# Nanobody design against a Lachnospiraceae HPt domain-containing protein

The target was an HPt domain-containing protein from Lachnospiraceae.

Target sequence: MNEENKKLLLEAGVDLDRTMERFMNNEGLYLKFLKRFPEDPNYAQMKENIENRQYEEAFKNAHTLKGLSGNLGLEPFYQTISALTEQLRNQNLDHLEESMKEAEEVYGMLIQKISRL

Starting nanobody, numbered sequentially along the chain: EVQLVESGGGLVQPGRSLTLSCAASGFTVSTNGMGWYRQAPGKQRELVAAISGGSTYYADSVKGRFTISRDNAKNSIYLQMNSLRPEDTALYYCAKWNANIPAMLPHILPDYWGQGTQVTVSS

Folding the sequences together gives this model.
């Protein structure tokens, strides 16, 4: 992995050692899946479903994002999407707007860093 | 607590069939990637089959002979093994990924494993 990409991943909060072990040290394949992350429709769909009060569908979106981000080692986003996932699972919506605002900030920064890879 | 308990292994003759079962607890199989690995003596574990959502994966060596399935009511997955060959002899492990993206599963290590069930194919 070149040093510029390594720096970007560390800035994005990726635990490179643990993530590479999970991907059996296949750096090229990891980067290929990581570059597809911004194209995954679940984030946009989750936002739309929350706006339309479709919380069961939003939960499905959030759960998929949680699994994807966890496997890609995207720790800051994983933490925010995990909170959303539990709020939507239980329809405990008291903090939903606050959690969505945090997720939007983290997601936006993440997408920008991935675009520079 | 995540637990995966395999059963259904045994000694069978070549050409026969066997069904493996994996009972899961501590999570819901329908919302996770699930699969079967096997390890033959002296070899590394290899992915045999995986299921996530409505999609499945099969290793080339078992495609057309093995079928993975899921029973959500019993929180279980199964591996139907037809036309068994001596080279299918292995310890078979149930596996769980936290991810549920089918295309990714063959390329990442599972997060949890069962204890394994032995399948021996011999005449």
């Amino acid at each position: 992995m070149n040093e510029e990409n390594k720096k970007l991943l560390l800035e994005a909060g990726v635990d490179l050692d643990r993530t590479m072990e999970r991907f059996m040290n296949n750096e090229g394949l990891y980067l290929k899946f990581l570059k597809r992350f911004p194209e995954d429709p679940n984030y946009a769909q989750m936002k739309e479903n929350i706006e339309n009060r479709q919380y069961e569908e939003a939960f499905k979106n959030a759960h998929t994002l949680k699994g994807l981000s966890g496997n890609l080692g995207l720790e800051p986003f994983y933490q925010t999407i995990s909170a959303l996932t539990e709020q939507l699972r239980n329809q405990n919506l008291d903090h939903l707007e606050e959690s969505m605002k945090e997720a939007e900030e983290v997601y936006g920064m993440l997408i920008q860093k991935i675009s520079r890879l | 607590e995540v637990q995966l308990v395999e059963s259904g292994g045994g000694l069978v003759q070549p050409g026969r069939s066997l069904t493996l079962s994996c009972a899961a607890s501590g999570f819901t199989v329908s919302t996770n990637g699930m699969g079967w690995y096997r390890q033959a003596p002296g070899k590394q574990r290899e992915l045999v089959a995986a299921i996530s959502g409505g999609s499945t994966y099969y290793a080339d060596s078992v495609k057309g002979r093995f079928t993975i399935s899921r029973d959500n009511a019993k929180n279980s997955i199964y591996l139907q093994m037809n036309s068994l060959r001596p080279e299918d002899t292995a310890l078979y492990y149930c596996a769980k990924w936290n991810a549920n993206i089918p295309a990714m599963l063959p390329h990442i290590l599972p997060d949890y494993w069962g204890q394994g069930t032995q399948v021996t194919v011999s005449s």

All structures and binding changes were predicted by a model, and none was measured.

1. A to L at position 99 with N to D at position 100, both in the binder's CDR3, was probably a neutral change for predicted binding. The longer leucine kept alanine's contact with target N71 and added G67. Binder N100 had only grazed target H63 and T64, and aspartate found no steady partner. Binder M104 also lost its contact with target L72. The starting design remained the template.

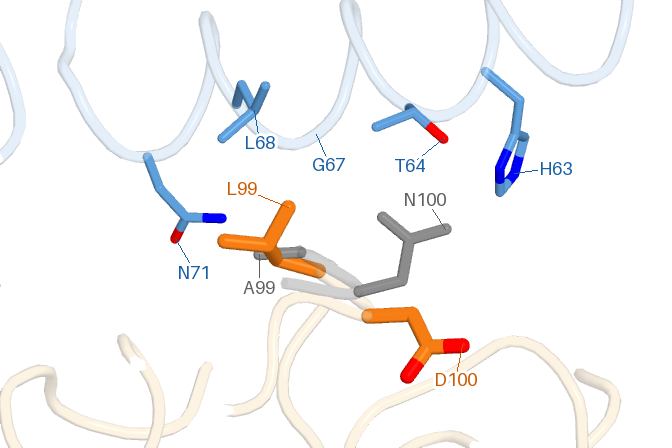
A to L at position 99 and N to D at position 100 near target H63, T64, G67 and N71, with old side chains gray, new ones orange and target residues blue. In every panel, a dashed line is a polar contact in that particular model; only those that persist from model to model count as bonds in the text.

2. The replacements A to L at position 99 and A to E at position 103 enhanced predicted affinity. L99 lay against target G67, L68 and N71, while binder M104 again lost target L72. Where A103 had just brushed target F33, glutamate rested against the ring and formed a salt bridge with target R36. The charge pairing plausibly helped, although neither replacement was tested alone. This mutant became the template.

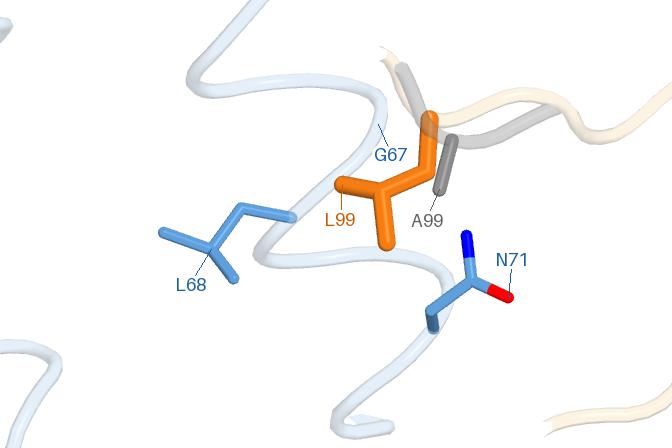
A to L at position 99 beside target G67, L68 and N71.

3. In this binder, M to L at position 104 with L to K at position 109 sharply reduced predicted binding. The model could not place the mutant reliably. In the template, M104 touched target F23, F33 and L68, and L109 lay against target R22 and M24. Branched leucine may have fitted that hydrophobic patch less well than flexible methionine, or lysine may have been repelled by R22. Neither was kept.

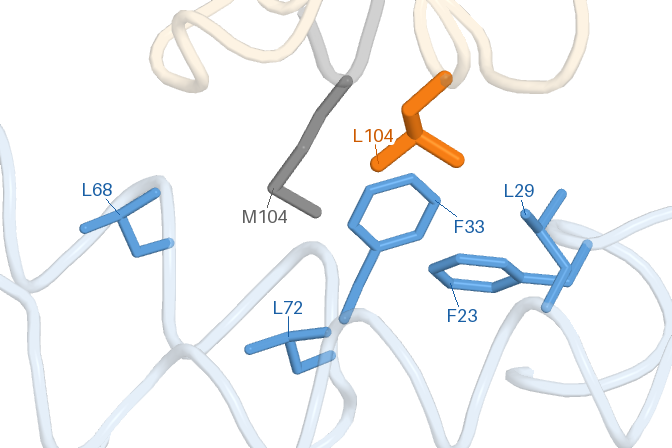
M to L at position 104 among target F23, L29, F33, L68 and L72.

4. With E to G at position 103 and H to V at position 107, modelled binding deteriorated greatly versus the template. No dependable complex emerged. Glycine removed the side chain that had met target F33 and R36, and valine replaced a ring that had rested on target L29 and F33. Either loss, or a loop loosened by glycine, could have been responsible. The template was unchanged.

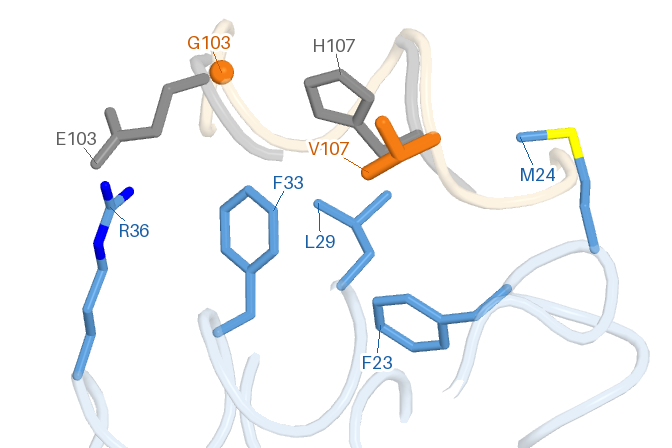
E to G at position 103 and H to V at position 107 near target L29, F33 and R36.

5. According to the model, L to V at position 99 with I to N at position 108 likely diminished binding by a wide margin. The mutant's position on the target was uncertain. L99 had reached target G67, L68 and N71, and I108 had contacted target F23 and N71. Valine offered less reach, and polar asparagine was presumably a poor partner for a phenyl ring. Both were dropped.

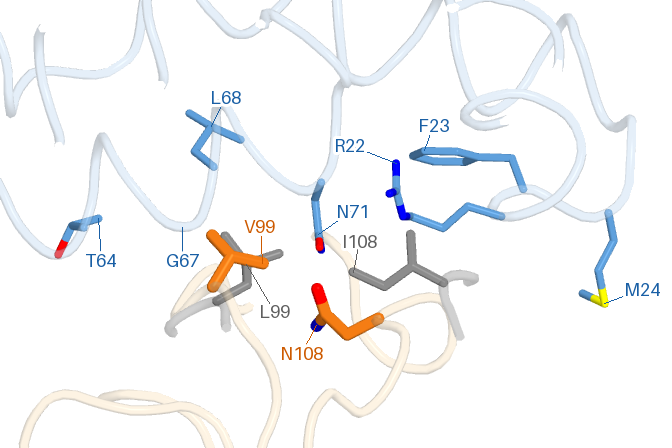
L to V at position 99 and I to N at position 108 near target F23, G67, L68 and N71.

6. The mutant with P to L at position 102 was predicted to be a far stronger binder than the template. Neither residue made a steady contact with the target. Elsewhere, the backbone of binder N98 gained a hydrogen bond to target N71, while binder L99 lost its contact with that residue. These shifts did not explain so large a gain, but removing proline's backbone constraint may have let CDR3 settle more favorably. This mutant became the template.

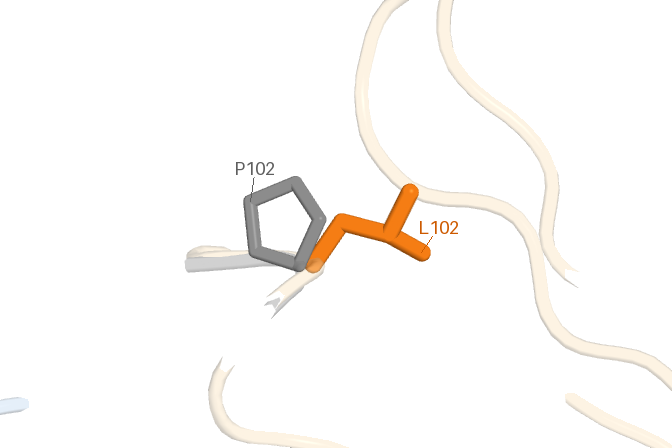
P to L at position 102, with no target residue close enough to be drawn.

7. T to Y at position 31, in CDR1, with N to D at position 100 probably made a better binder, as modelled. Tyrosine kept threonine's backbone hydrogen bond to target H63 and added packing against target F59 and K60. In the template, N100 already touched and hydrogen-bonded to target T64, and aspartate did the same. The bond from binder N98 to target N71 disappeared. The added packing offered a possible explanation, though the replacements were not separated. Both entered the template.

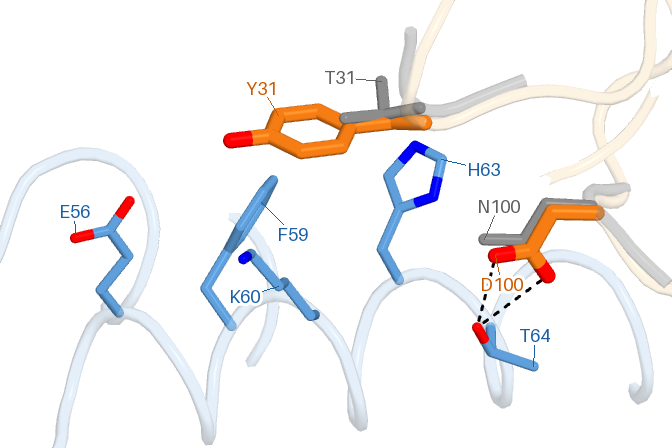
T to Y at position 31 and N to D at position 100 near target F59, K60, H63 and T64.

8. The Y to I replacement at position 31 was about neutral for predicted affinity. Isoleucine retained the contact with target F59 and the backbone bond to target H63, and leaned on H63 in place of K60. Binder N98 regained its bond to target N71. An aliphatic side chain thus seemed able to stand in for the aromatic ring. The template kept Y31.

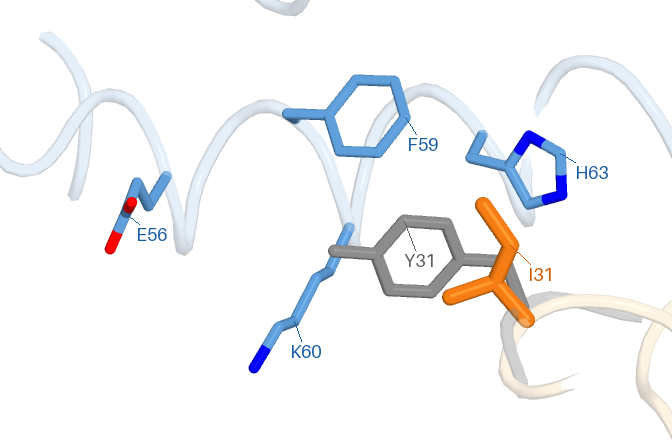
Y to I at position 31 beside target E56, F59, K60 and H63.

9. In this binder, I to L at position 108 with L to I at position 109 did not appreciably alter computed binding. L108 still met target F23 and N71 and added R22. I109 stopped packing against target R22 but preserved the backbone-to-backbone hydrogen bond with it and the contact with target M24. Swapping these isomers conserved size and hydrophobicity, which probably explained the tolerance. The template stayed as it was.

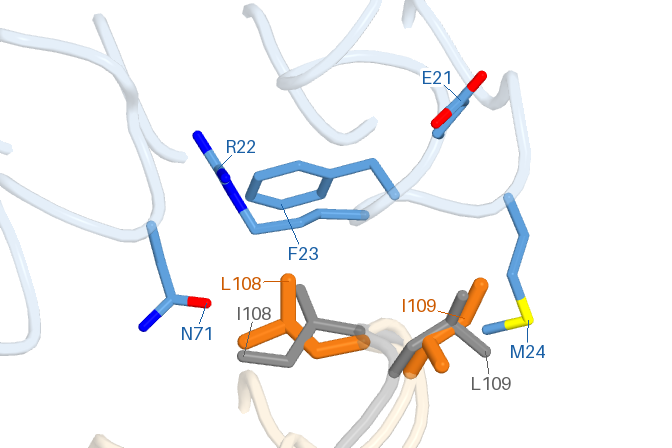
I to L at position 108 and L to I at position 109 near target R22, F23, M24 and N71.

10. With Y to D at position 31 and L to Q at position 109, predicted binding deteriorated versus the template. The backbone bonds to target H63 and R22 survived, and glutamine added a hydrogen bond to the backbone of target E21. However, position 31 lost its packing against target F59 and K60, as did position 109 against target R22 and M24. The extra polar contact apparently could not repay the lost nonpolar ones, and the mutant was set aside.

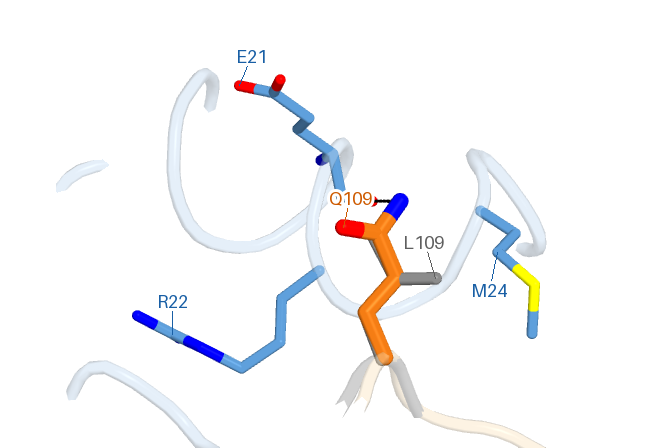
L to Q at position 109 beside target E21, R22 and M24.

11. The model indicated that P to L at position 106 with L to G at position 109 likely weakened binding severely. P106 had only skimmed target M24, and leucine there made no lasting contact. G109 lost the backbone bond to target R22 and the contact with target M24, merely grazing R22. Binder E103 gained a salt bridge with target K32, and binder M104 reached target N71 and L72, but these did not compensate. Glycine may have unfastened this end of the loop, and losing proline may have changed its shape. Neither was adopted.

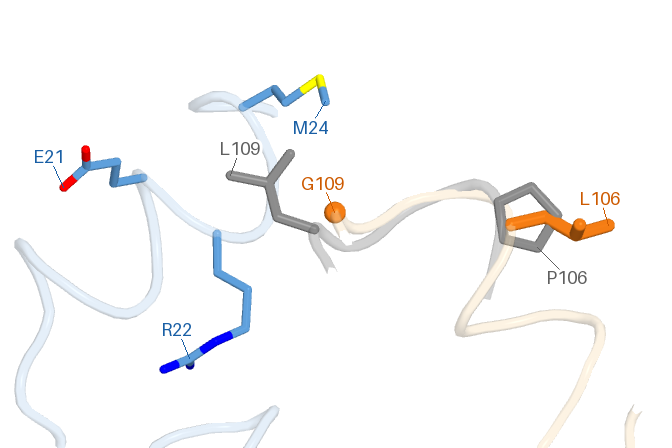
P to L at position 106 and L to G at position 109 near target E21, R22 and M24.

12. The mutant with D to R at position 100 and H to S at position 107 was computed to be a much weaker binder than the template. Arginine lost aspartate's hydrogen bond and packing with target T64. Serine only brushed its neighbors, including target L29 and F33, where the histidine ring had rested. Arginine was plausibly too long for its site and serine too small, but their shares of the loss were unknown. The template stood.

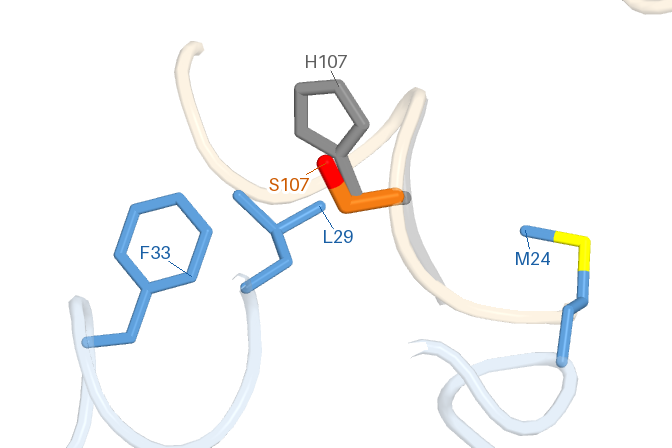
H to S at position 107 beside target M24, L29 and F33.

13. P to W at position 106 with I to W at position 108 gave what the model judged a far worse binder. It yielded no trustworthy placement. I108 had fitted against target F23 and N71, where a bulky indole may have lacked room. P106 had hardly touched target M24, but its ring could have helped shape the loop. Both replacements were discarded.

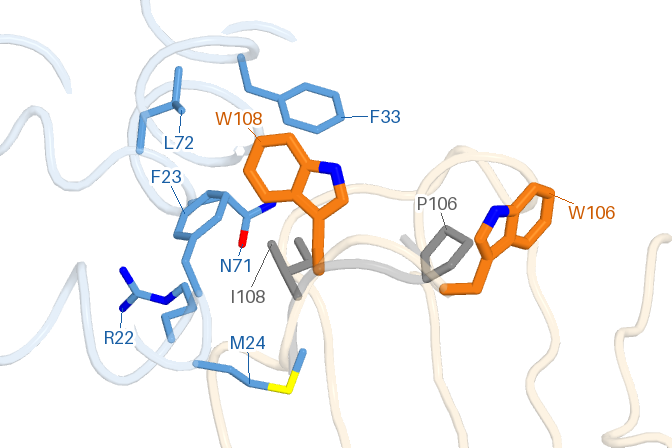
P to W at position 106 and I to W at position 108 near target F23, M24, F33 and N71.

14. The N to S replacement at binder position 32 left predicted affinity about the same. This CDR1 asparagine had lightly touched target H63, and serine had no consistent partner, which suggested a peripheral position. The bond from binder N98 to target N71 reappeared, as in mutant 8, again without a clear benefit. The template kept N32.

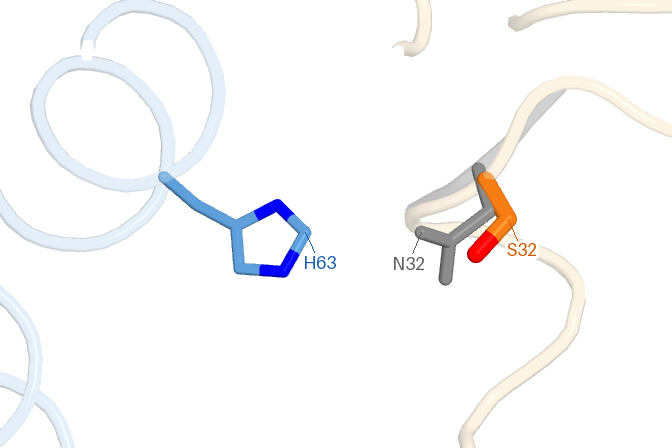
N to S at binder position 32 beside target H63.

15. In this binder, Y to N at position 31 with D to R at position 100 greatly reduced expected binding. The model settled on no reliable arrangement. Asparagine lacked the broad surface that tyrosine had offered target F59 and K60, while arginine reversed the charge and added length at the contact with target T64. Both mutants containing R100 fared badly, but each carried a second suspect replacement. The template was retained.

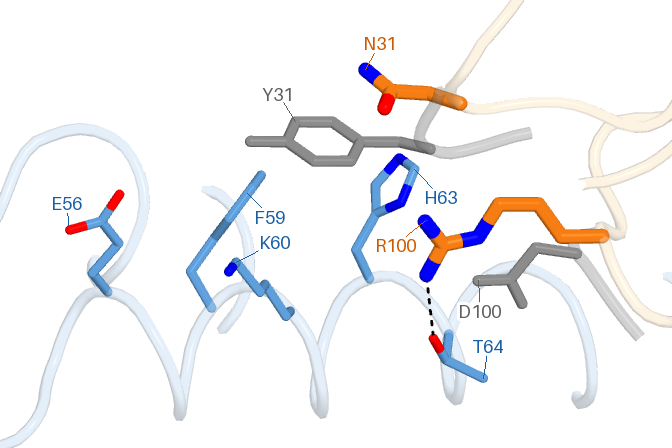
Y to N at position 31 and D to R at position 100 near target F59, K60, H63 and T64.

16. With Y to F at position 31 and M to V at position 104, modelled binding fell far below the template's. The complex was too uncertain to show new contacts. Phenylalanine removed only tyrosine's hydroxyl, and even isoleucine had been tolerated there. Suspicion therefore fell, without proof, on valine, which was perhaps too short to span target F23, F33 and L68 as methionine had. Neither was carried forward.

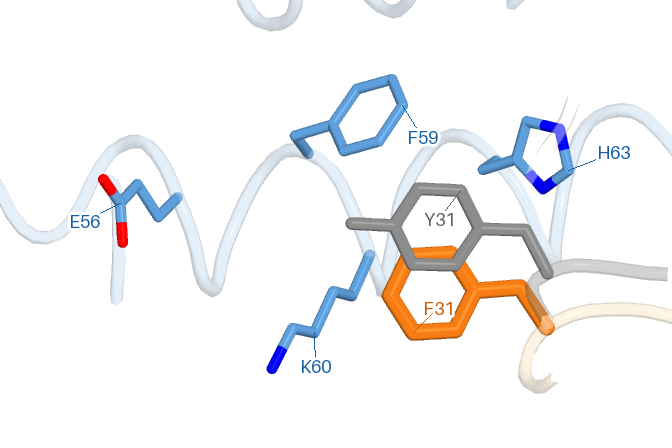
Y to F at position 31 beside target E56, F59, K60 and H63.

17. By the model's account, E to P at position 103 likely diminished binding drastically. No well-defined bound structure resulted. Proline could not reproduce glutamate's salt bridge with target R36, and it replaced the side chain that had lain against target F33. It also constrained the backbone, so the cause could have been lost contacts, a distorted loop or both. The template kept E103.

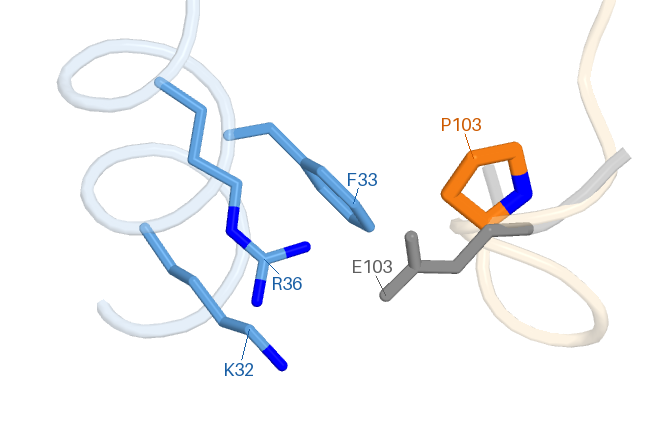
E to P at position 103, laid onto the template's pose near target K32, F33 and R36.

The best design overall was mutant 7: EVQLVESGGGLVQPGRSLTLSCAASGFTVSYNGMGWYRQAPGKQRELVAAISGGSTYYADSVKGRFTISRDNAKNSIYLQMNSLRPEDTALYYCAKWNLDILEMLPHILPDYWGQGTQVTVSS

It carried T to Y at position 31, A to L at position 99, N to D at position 100, P to L at position 102 and A to E at position 103. It was predicted to bind far better than the starting nanobody, with a confidently modelled interface.

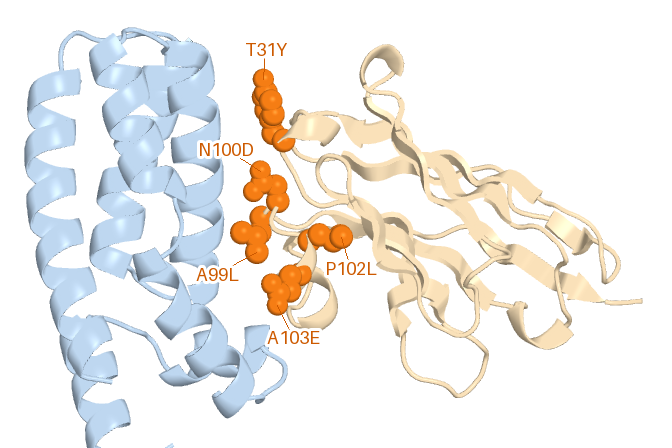
The whole final complex, with the target pale blue, the binder pale orange and side chains that differ from the start as orange spheres.

The predictions favored a largely hydrophobic CDR3 spread over the target's helices. Binder M104 bridged target F23, F33 and L68, while binder L99 met target G67 and L68, and the unvaried binder I101 met target T64 and L68. The ring of binder H107 covered target L29 and F33. Leucine or isoleucine suited positions 108 and 109, facing target F23 and M24 respectively, with position 109 also bonding to the backbone of target R22.

Around that core, the model favored glutamate at position 103 opposite target R36, a short hydrogen-bonding residue at position 100 beside target T64, and tyrosine or isoleucine at position 31 against target F59. It strongly preferred leucine to proline at position 102, even without a steady target contact.

The clearest thing to avoid was proline at position 103. On the less certain evidence of paired replacements, the predictions also disfavored small polar residues at 31, valine at 99, arginine at 100, glycine at 103, branched residues at 104, loss of proline at 106, smaller residues at 107, asparagine or tryptophan at 108, and glycine or polar residues at 109.